Biochemist: The target is a YCII-related domain-containing protein from Trametes, possibly a single domain of it: MSASTPTLNLFHVYAVDKPDSQRTKHAAQHLAQNTPHFQSGVIRLGGALLPADTKSTDPDATTKLNGSFIIVQAESIDVVWGLIKKDVFYTSGEVWDLEKIFVTPVFIPLKEAKFY

The starting nanobody, numbered sequentially like the target, is: QVQLQESGGGLVQPGGSLRLSCAASGLLFGWYDFGWFRQAPGKEREFVAMITSPPGRTDYADSVKGRFTISRDNGKNTVYLQMDSLKPEDTAVYYCAARLVLKPPSRDPSGYDSWGQGTQVTVSS

The two are predicted to dock like this:
């Protein structure tokens, strides 16, 4: 029932890849798992991290992805961790460094952003 | 499941123009590069144009540079190929193709994971 709509909070997830990350191997499944979350609005924004010496405009930038970030709209931090722990980047043990996943509540005063 | 559907083909006189569209579904559009390829009777499928994920770098086969323009509308999940100054040698079935941005750039058809069914372009007087 949407009549008792829960208070939805915003969380930033910052996940660093392992040095030997198999991101490309799992990327298609990862994107497929998260497509419904983008469509439903559970994930409001998402992308991948780049090394500090790589510009997002470099022609080969997408071959150097070394982490993930998302903004999640959820009732609690526990719900956010539930999503993270079901993700193939977590469950495979081959992409994210499980000791370098950080979840932080965030305040975002802008309703939307346009990048391109 | 990624699905690509081309439209906009047809019969046109030499010097004419057509705009092809490729509607994409079942994907997070921004994570894909898109290409147009074409195949004339008796020939192998050849590269025409490609556009990367935003901000959108483009690449063109020499035979179409200056005449064709690829673009993408991320809000409509659609890729376009504007074809101007058409020549009889542009006659072919045109295919839209998609690949994940994590793959190295390539003009080779084998670098693309998903394909449309194609749309016929015929340039004849």
């Amino acid at each position: 029932m949407s009549a008792s709509t829960p208070t939805l909070n915003l969380f930033h997830v910052y996940a660093v890849d392992k040095p030997d990350s198999q991101r490309t191997k799992h990327a298609a499944q990862h994107l497929a798992q998260n497509t419904p979350h983008f469509q439903s609005g559970v994930i409001r924004l998402g992308g991948a991290l780049l090394p500090a010496d790589t510009k997002s405009t470099d022609p080969d930038a997408t071959t150097k992805l070394n982490g993930s970030f998302i903004i999640v709209q959820a009732e609690s931090i526990d719900v956010v961790w539930g999503l993270i722990k079901k993700d193939v980047f977590y469950t495979s043990g081959e992409v994210w460094d499980l000791e370098k996943i950080f979840v932080t509540p965030v305040f975002i005063p802008l309703k939307e952003a346009k990048f391109y | 499941q990624v699905q690509l559907q081309e439209s906009g083909g047809g019969l046109v006189q030499p010097g004419g123009s057509l705009r092809l569209s490729c509607a994409a579904s079942g994907l997070l559009f921004g994570w894909y590069d898109f290409g147009w390829f074409r195949q004339a009777p008796g020939k192998e499928r050849e590269f025409v144009a490609m556009i990367t994920s935003p901000p959108g770098r483009t690449d063109y086969a020499d035979s179409v540079k200056g005449r064709f323009t690829i673009s993408r509308d991320n809000g409509k999940n659609t890729v376009y190929l504007q074809m101007d100054s058409l020549k009889p040698e542009d006659t072919a079935v045109y295919y839209c193709a998609a690949r994940l941005v994590l793959k190295p750039p390539s003009r080779d058809p084998s670098g693309y994971d998903s394909w449309g069914q194609g749309t016929q372009v015929t340039v004849s007087s």

Structural biologist: All structures and outcomes here come from computation, not from experiment.

Biochemist: What do P54A, L100T and L102W do to the nanobody?

Structural biologist: Together they are computed to be very unfavorable. Originally, Pro54 in CDR2 rests against the target's Tyr116. In CDR3, Leu100 meets the target's Ala28, and Leu102 lies among its Arg23, Thr24, Ala27 and Leu65. The variant cannot be placed reliably. Tryptophan may be too bulky there, but the mutations can't be judged separately.

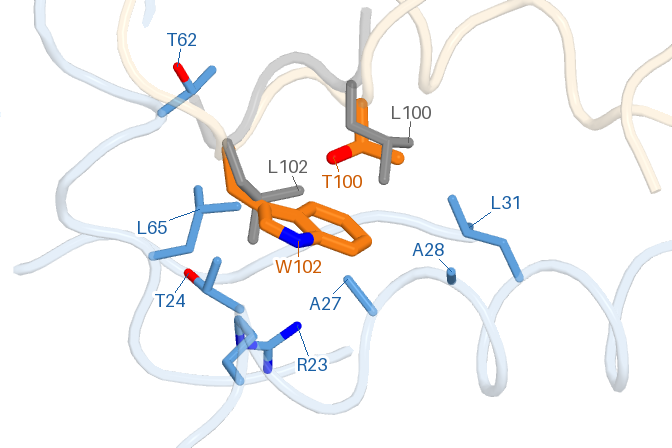
L102W and L100T near target Arg23, Thr24, Ala27 and Ala28, with old side chains gray, new ones orange and target residues blue. In every panel, a dashed line is a polar contact in that particular model; the description keeps to bonds found in a majority of the models.

Biochemist: What about P54N, V101A and G111S?

Structural biologist: That variant is predicted to bind far worse than the start, and its position is uncertain. The binder's Val101 normally leans on the target's Thr62 and hydrogen-bonds to it through its own backbone. Alanine offers less packing surface, and losing Pro54 may loosen CDR2. Gly111 in CDR3 has no stable contact to lose.

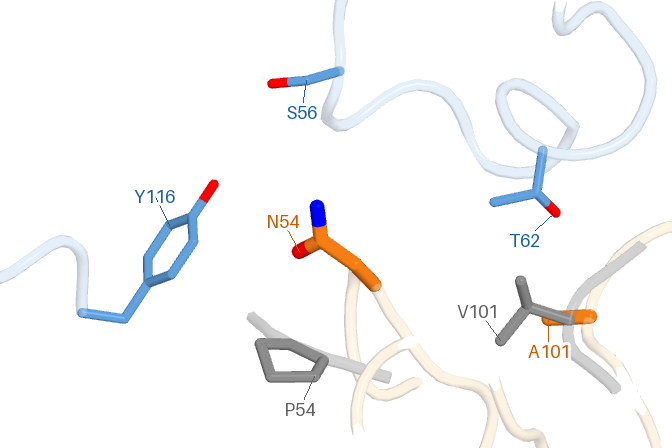
V101A and P54N with target Ser56, Thr62 and Tyr116.

Biochemist: And L28G, P55A and R57I?

Structural biologist: The predicted effect is strongly negative. In the starting design, Leu28 in CDR1 sits against the target's Thr35 and Phe38. In CDR2, Pro55 grazes the target's Tyr116, while Arg57 packs against its Pro59 and hydrogen-bonds to that residue's backbone. No dependable complex emerges, though glycine cannot supply leucine's packing, nor isoleucine a side-chain hydrogen bond.

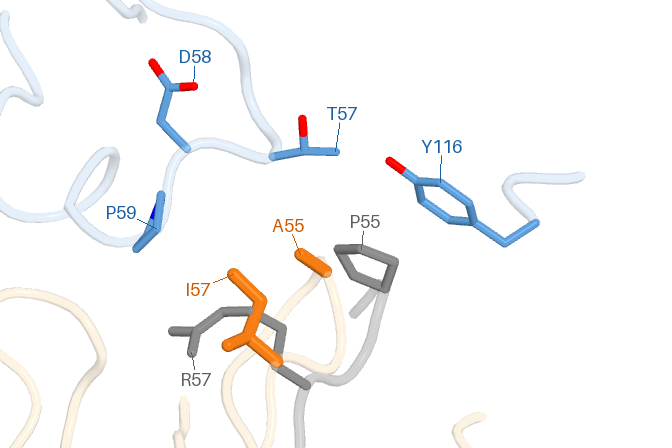
R57I and P55A with target Thr57, Pro59 and Tyr116.

Biochemist: How does P55N fare alone?

Structural biologist: It is inferior to the start by the score. The residue's light touch moves from the target's Tyr116 to its Thr57, and the binder's Arg57 loses its hydrogen bond. Proline restricts the backbone, so it may help position its neighbors.

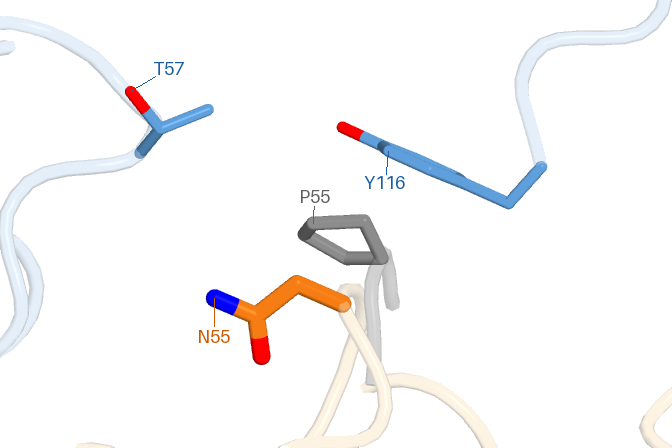
P55N with target Thr57 and Tyr116.

Biochemist: What happens with L28D?

Structural biologist: It makes a much poorer predicted binder, with no trustworthy placement. A charged aspartate is costly to bury, so it probably suits the surface around the target's Thr35 and Phe38 far less than leucine does.

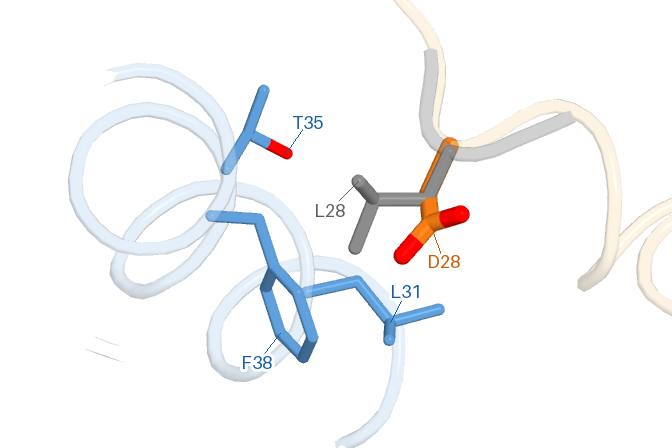
L28D, overlaid on the earlier design's pose, with target Leu31, Thr35 and Phe38.

Biochemist: And L28H, at the same position?

Structural biologist: It is predicted to bind worse than the start. Histidine only brushes the target's Thr35 and loses its Phe38, which suggests that this helical patch prefers a nonpolar side chain to a polar ring.

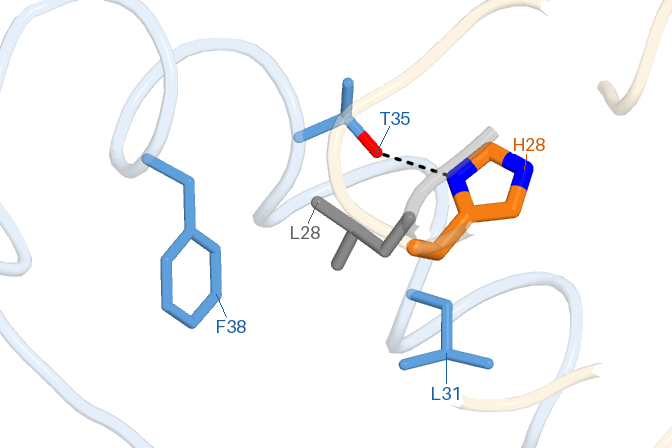
L28H with target Leu31, Thr35 and Phe38.

Biochemist: What comes of P55T, R57S, L100N and V101I?

Structural biologist: The combination is computed to be highly unfavorable, and the binding arrangement is unresolved. Serine may be too short to reach the target's Pro59, and asparagine too polar for its Ala28, but this step isolates neither change.

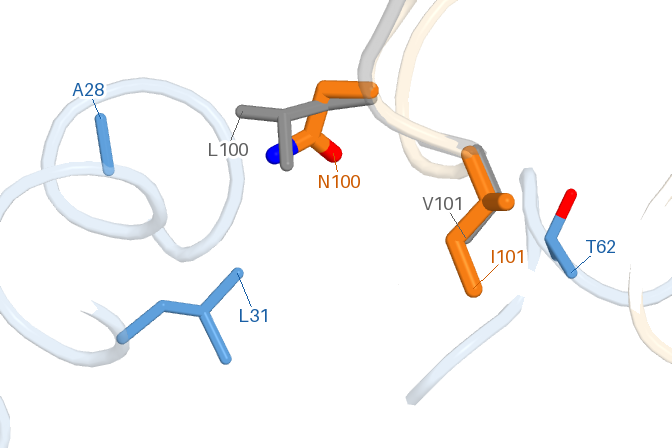
V101I and L100N, overlaid on the earlier design's pose, with target Ala28, Leu31 and Thr62.

Biochemist: How about P54N, L100Q, L102F and K103V?

Structural biologist: This is a poorer predicted binder than the start, which remains the best design so far. Lys103 in CDR3 has no lasting contact, but the other mutations replace side chains that meet the target's Tyr116 and the helix around its Ala27. The new placement is too uncertain to show what is lost.

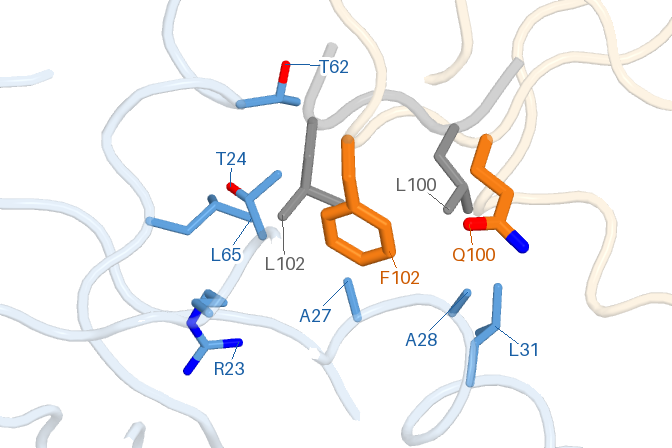
L102F and L100Q with target Arg23, Thr24, Ala27, Ala28 and Leu65.

Biochemist: What do G26N, L28I, L100M and L102I give?

Structural biologist: This variant is predicted to bind better and becomes the best design so far, so all four mutations carry forward. In CDR1, Asn26 lightly touches the target's Thr35 and Gln39, where glycine has no steady contact. Ile28 keeps the target's Thr35 and Phe38 and adds its Asn34. Met100 reaches beyond the target's Ala28 to its Ala27 and Leu31, while Ile102 retains leucine's partners. The binder's Tyr32 also settles against the target's Leu31. Reshaped nonpolar side chains, including the long, flexible methionine, plausibly cover the helical surface more fully, though no single mutation can take the credit.

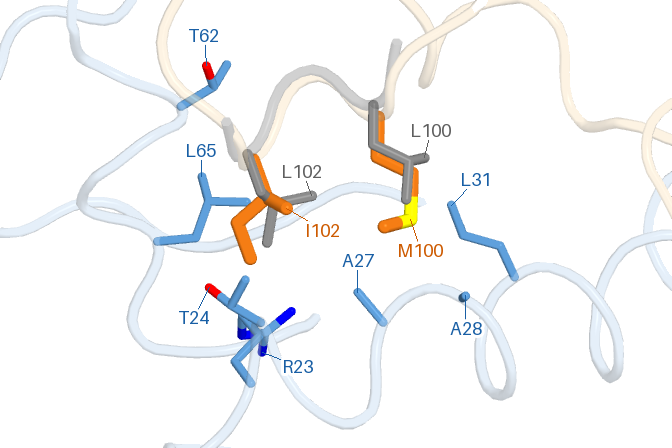
L102I and L100M with target Arg23, Thr24, Ala27, Ala28, Leu31 and Leu65.

Biochemist: From that design, what do I28H, P55T, R57H and I102Y do?

Structural biologist: The result is far inferior by the score. His28 keeps the target's Phe38 but loses its Asn34 and Thr35. His57 lets go of the target's Pro59, and the binder's Tyr32 leaves the target's Leu31. Thr55 now packs against the target's Thr57, and Tyr102 keeps isoleucine's partners, but that apparently doesn't compensate.

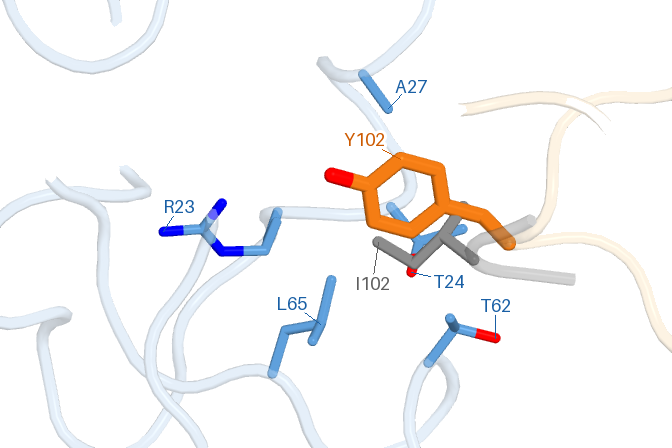
I102Y with target Arg23, Thr24, Ala27 and Leu65.

Biochemist: And D33N, P104N and D113E?

Structural biologist: The predicted effect is positive, and all three join the best design so far. Position 33 in CDR1 and position 113 in CDR3 have no stable target contact before or after, and Asn104 in CDR3 skims the target's Thr63 just as proline does. The contacts don't explain the gain.

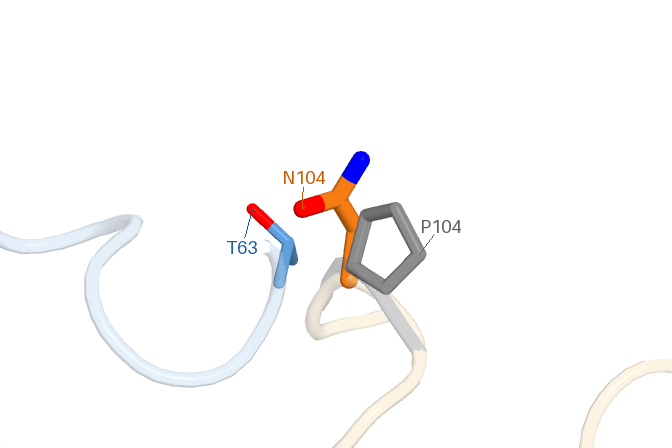
P104N with target Thr63.

Biochemist: What does G111S do by itself?

Structural biologist: It is computed to be essentially neutral and isn't kept. Neither glycine nor serine steadily engages the target here. That hints that P54N or V101A accounts for the earlier drop involving G111S, although the surrounding sequence now differs.

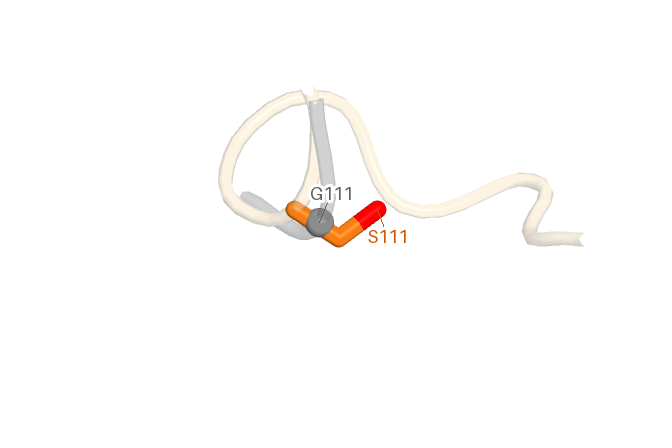
G111S, with no target residue close enough to draw.

Biochemist: What about R99G?

Structural biologist: It is superior by the score and enters the best design so far. Neither residue at this CDR3 position makes a persistent target contact. Removing a large, charged side chain might let the loop settle differently, but that is conjecture.

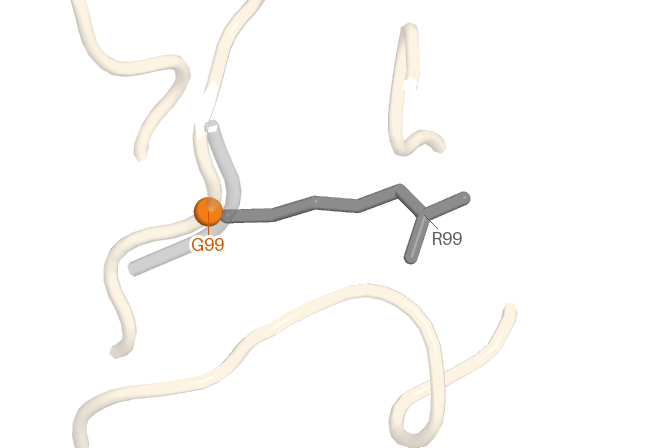
R99G, with no target residue near enough to show.

Biochemist: How do W31F, V101I and I102F turn out?

Structural biologist: They are computed to be strongly unfavorable. Trp31 in CDR1 spans the target's Leu31, Gly47 and Ala48, and the smaller phenylalanine misses that alanine. Phe102 gives up the target's Arg23 and Thr24 while picking up its Leu31. The binder's Asn104 also loses the packing it has by now against the target's Thr63. Ile101 preserves both the backbone hydrogen bond and the packing with the target's Thr62, so the phenylalanines are the likelier causes.

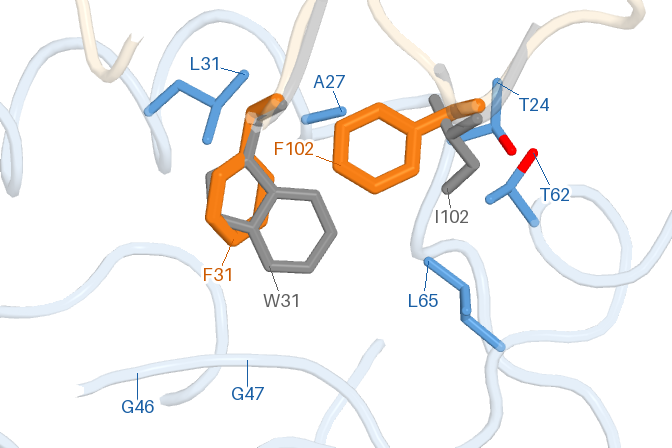
I102F and W31F with target Thr24, Ala27, Leu31, Gly47 and Leu65.

Biochemist: And L27G, P55A, R57L and K103Q?

Structural biologist: That variant is predicted to bind much worse, and no reliable complex is obtained. In the best design so far, Pro55 and Arg57 rest against the target's Tyr116 and Pro59, respectively. Leu27 in CDR1 just reaches the target's Thr35 and Gln39, and Lys103 grazes the target's Thr24. Disturbing CDR2 could be responsible, as could extra flexibility from glycine in CDR1.

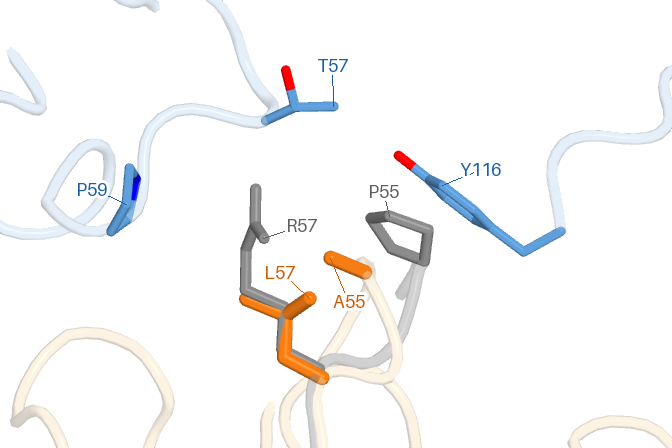
R57L and P55A with target Thr57, Pro59 and Tyr116.

Biochemist: What follows from I28V, W31F, V101E and I102V?

Structural biologist: They yield a far poorer predicted binder, whose placement is unclear. Binder positions 28, 31 and 102 all shrink, probably leaving less surface for packing, while glutamate puts a charge where valine meets the target's Thr62. Any of these could contribute.

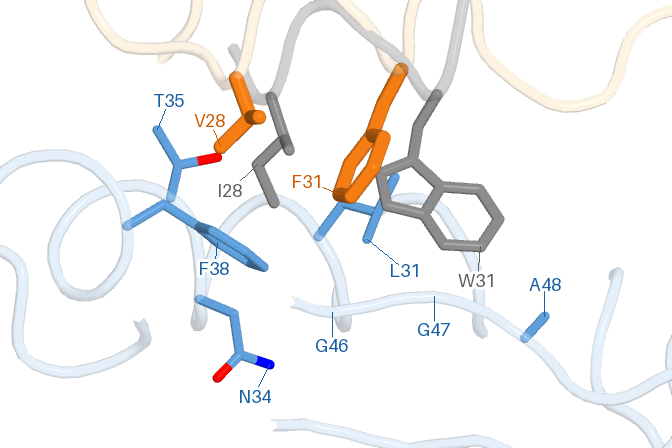
W31F and I28V with target Leu31, Asn34, Thr35, Phe38, Gly47 and Ala48.

Biochemist: What about I102L, which restores the original residue?

Structural biologist: Its predicted effect is large and negative. Leucine still meets the target's Arg23, Thr24 and Ala27 but loses its Leu65, and the binder's Asn104 no longer packs against the target's Thr63. Leucine and isoleucine are isomers, so the position of the branch seems to matter. Leucine does reach the target's Leu65 in the starting design, so the preference may depend on the remodelled CDR3.

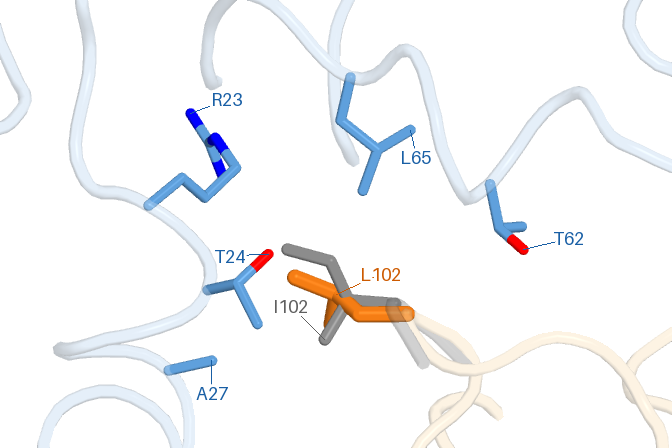
I102L with target Arg23, Thr24, Ala27 and Leu65.

Biochemist: Which design is best overall?

Structural biologist: The one carrying G26N, L28I, D33N, R99G, L100M, L102I, P104N and D113E. It is predicted to bind far better than the start, and its interface is modelled with confidence: QVQLQESGGGLVQPGGSLRLSCAASNLIFGWYNFGWFRQAPGKEREFVAMITSPPGRTDYADSVKGRFTISRDNGKNTVYLQMDSLKPEDTAVYYCAAGMVIKNPSRDPSGYESWGQGTQVTVSS

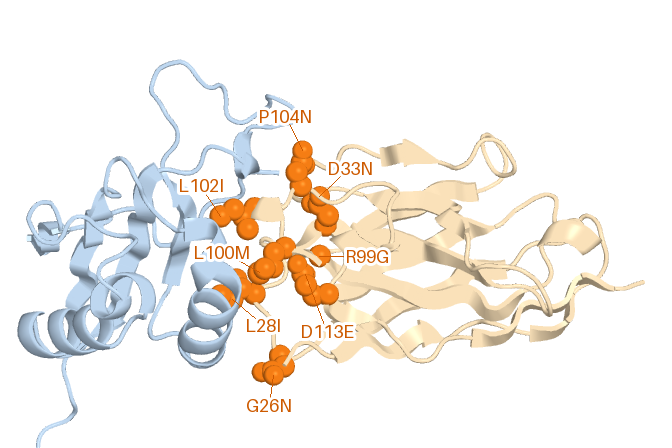
The final complex, with the target pale blue, the binder pale orange and side chains that differ from the start as orange spheres.

Biochemist: So what does this target want from a binder?

Structural biologist: The predictions favor closely fitted nonpolar side chains along the target's helical surface from Arg23 to Phe38. On the binder, that means isoleucine at 28, methionine at 100 and isoleucine at 102, with Trp31 and Tyr32 against the target's Leu31. Ile102 has direct support from a single mutation, whereas Ile28 and Met100 are supported only as part of a group.

They also favor keeping the contacts with the target's loops: the binder's Pro54 and Pro55 on Tyr116, its Arg57 on Pro59, its Asn104 on Thr63, and its Val101 on Thr62 with a backbone hydrogen bond. Glycine is preferred to arginine at binder position 99, despite making no steady contact.

They disfavor aspartate or histidine at 28, asparagine at 55 and, in the final CDR3, leucine at 102. Aromatic residues at 102, polar ones at 100, phenylalanine at 31 and replacements at 54, 57 or 101 also appear only in poorer predicted binders, but always alongside other mutations, so those warnings are less certain.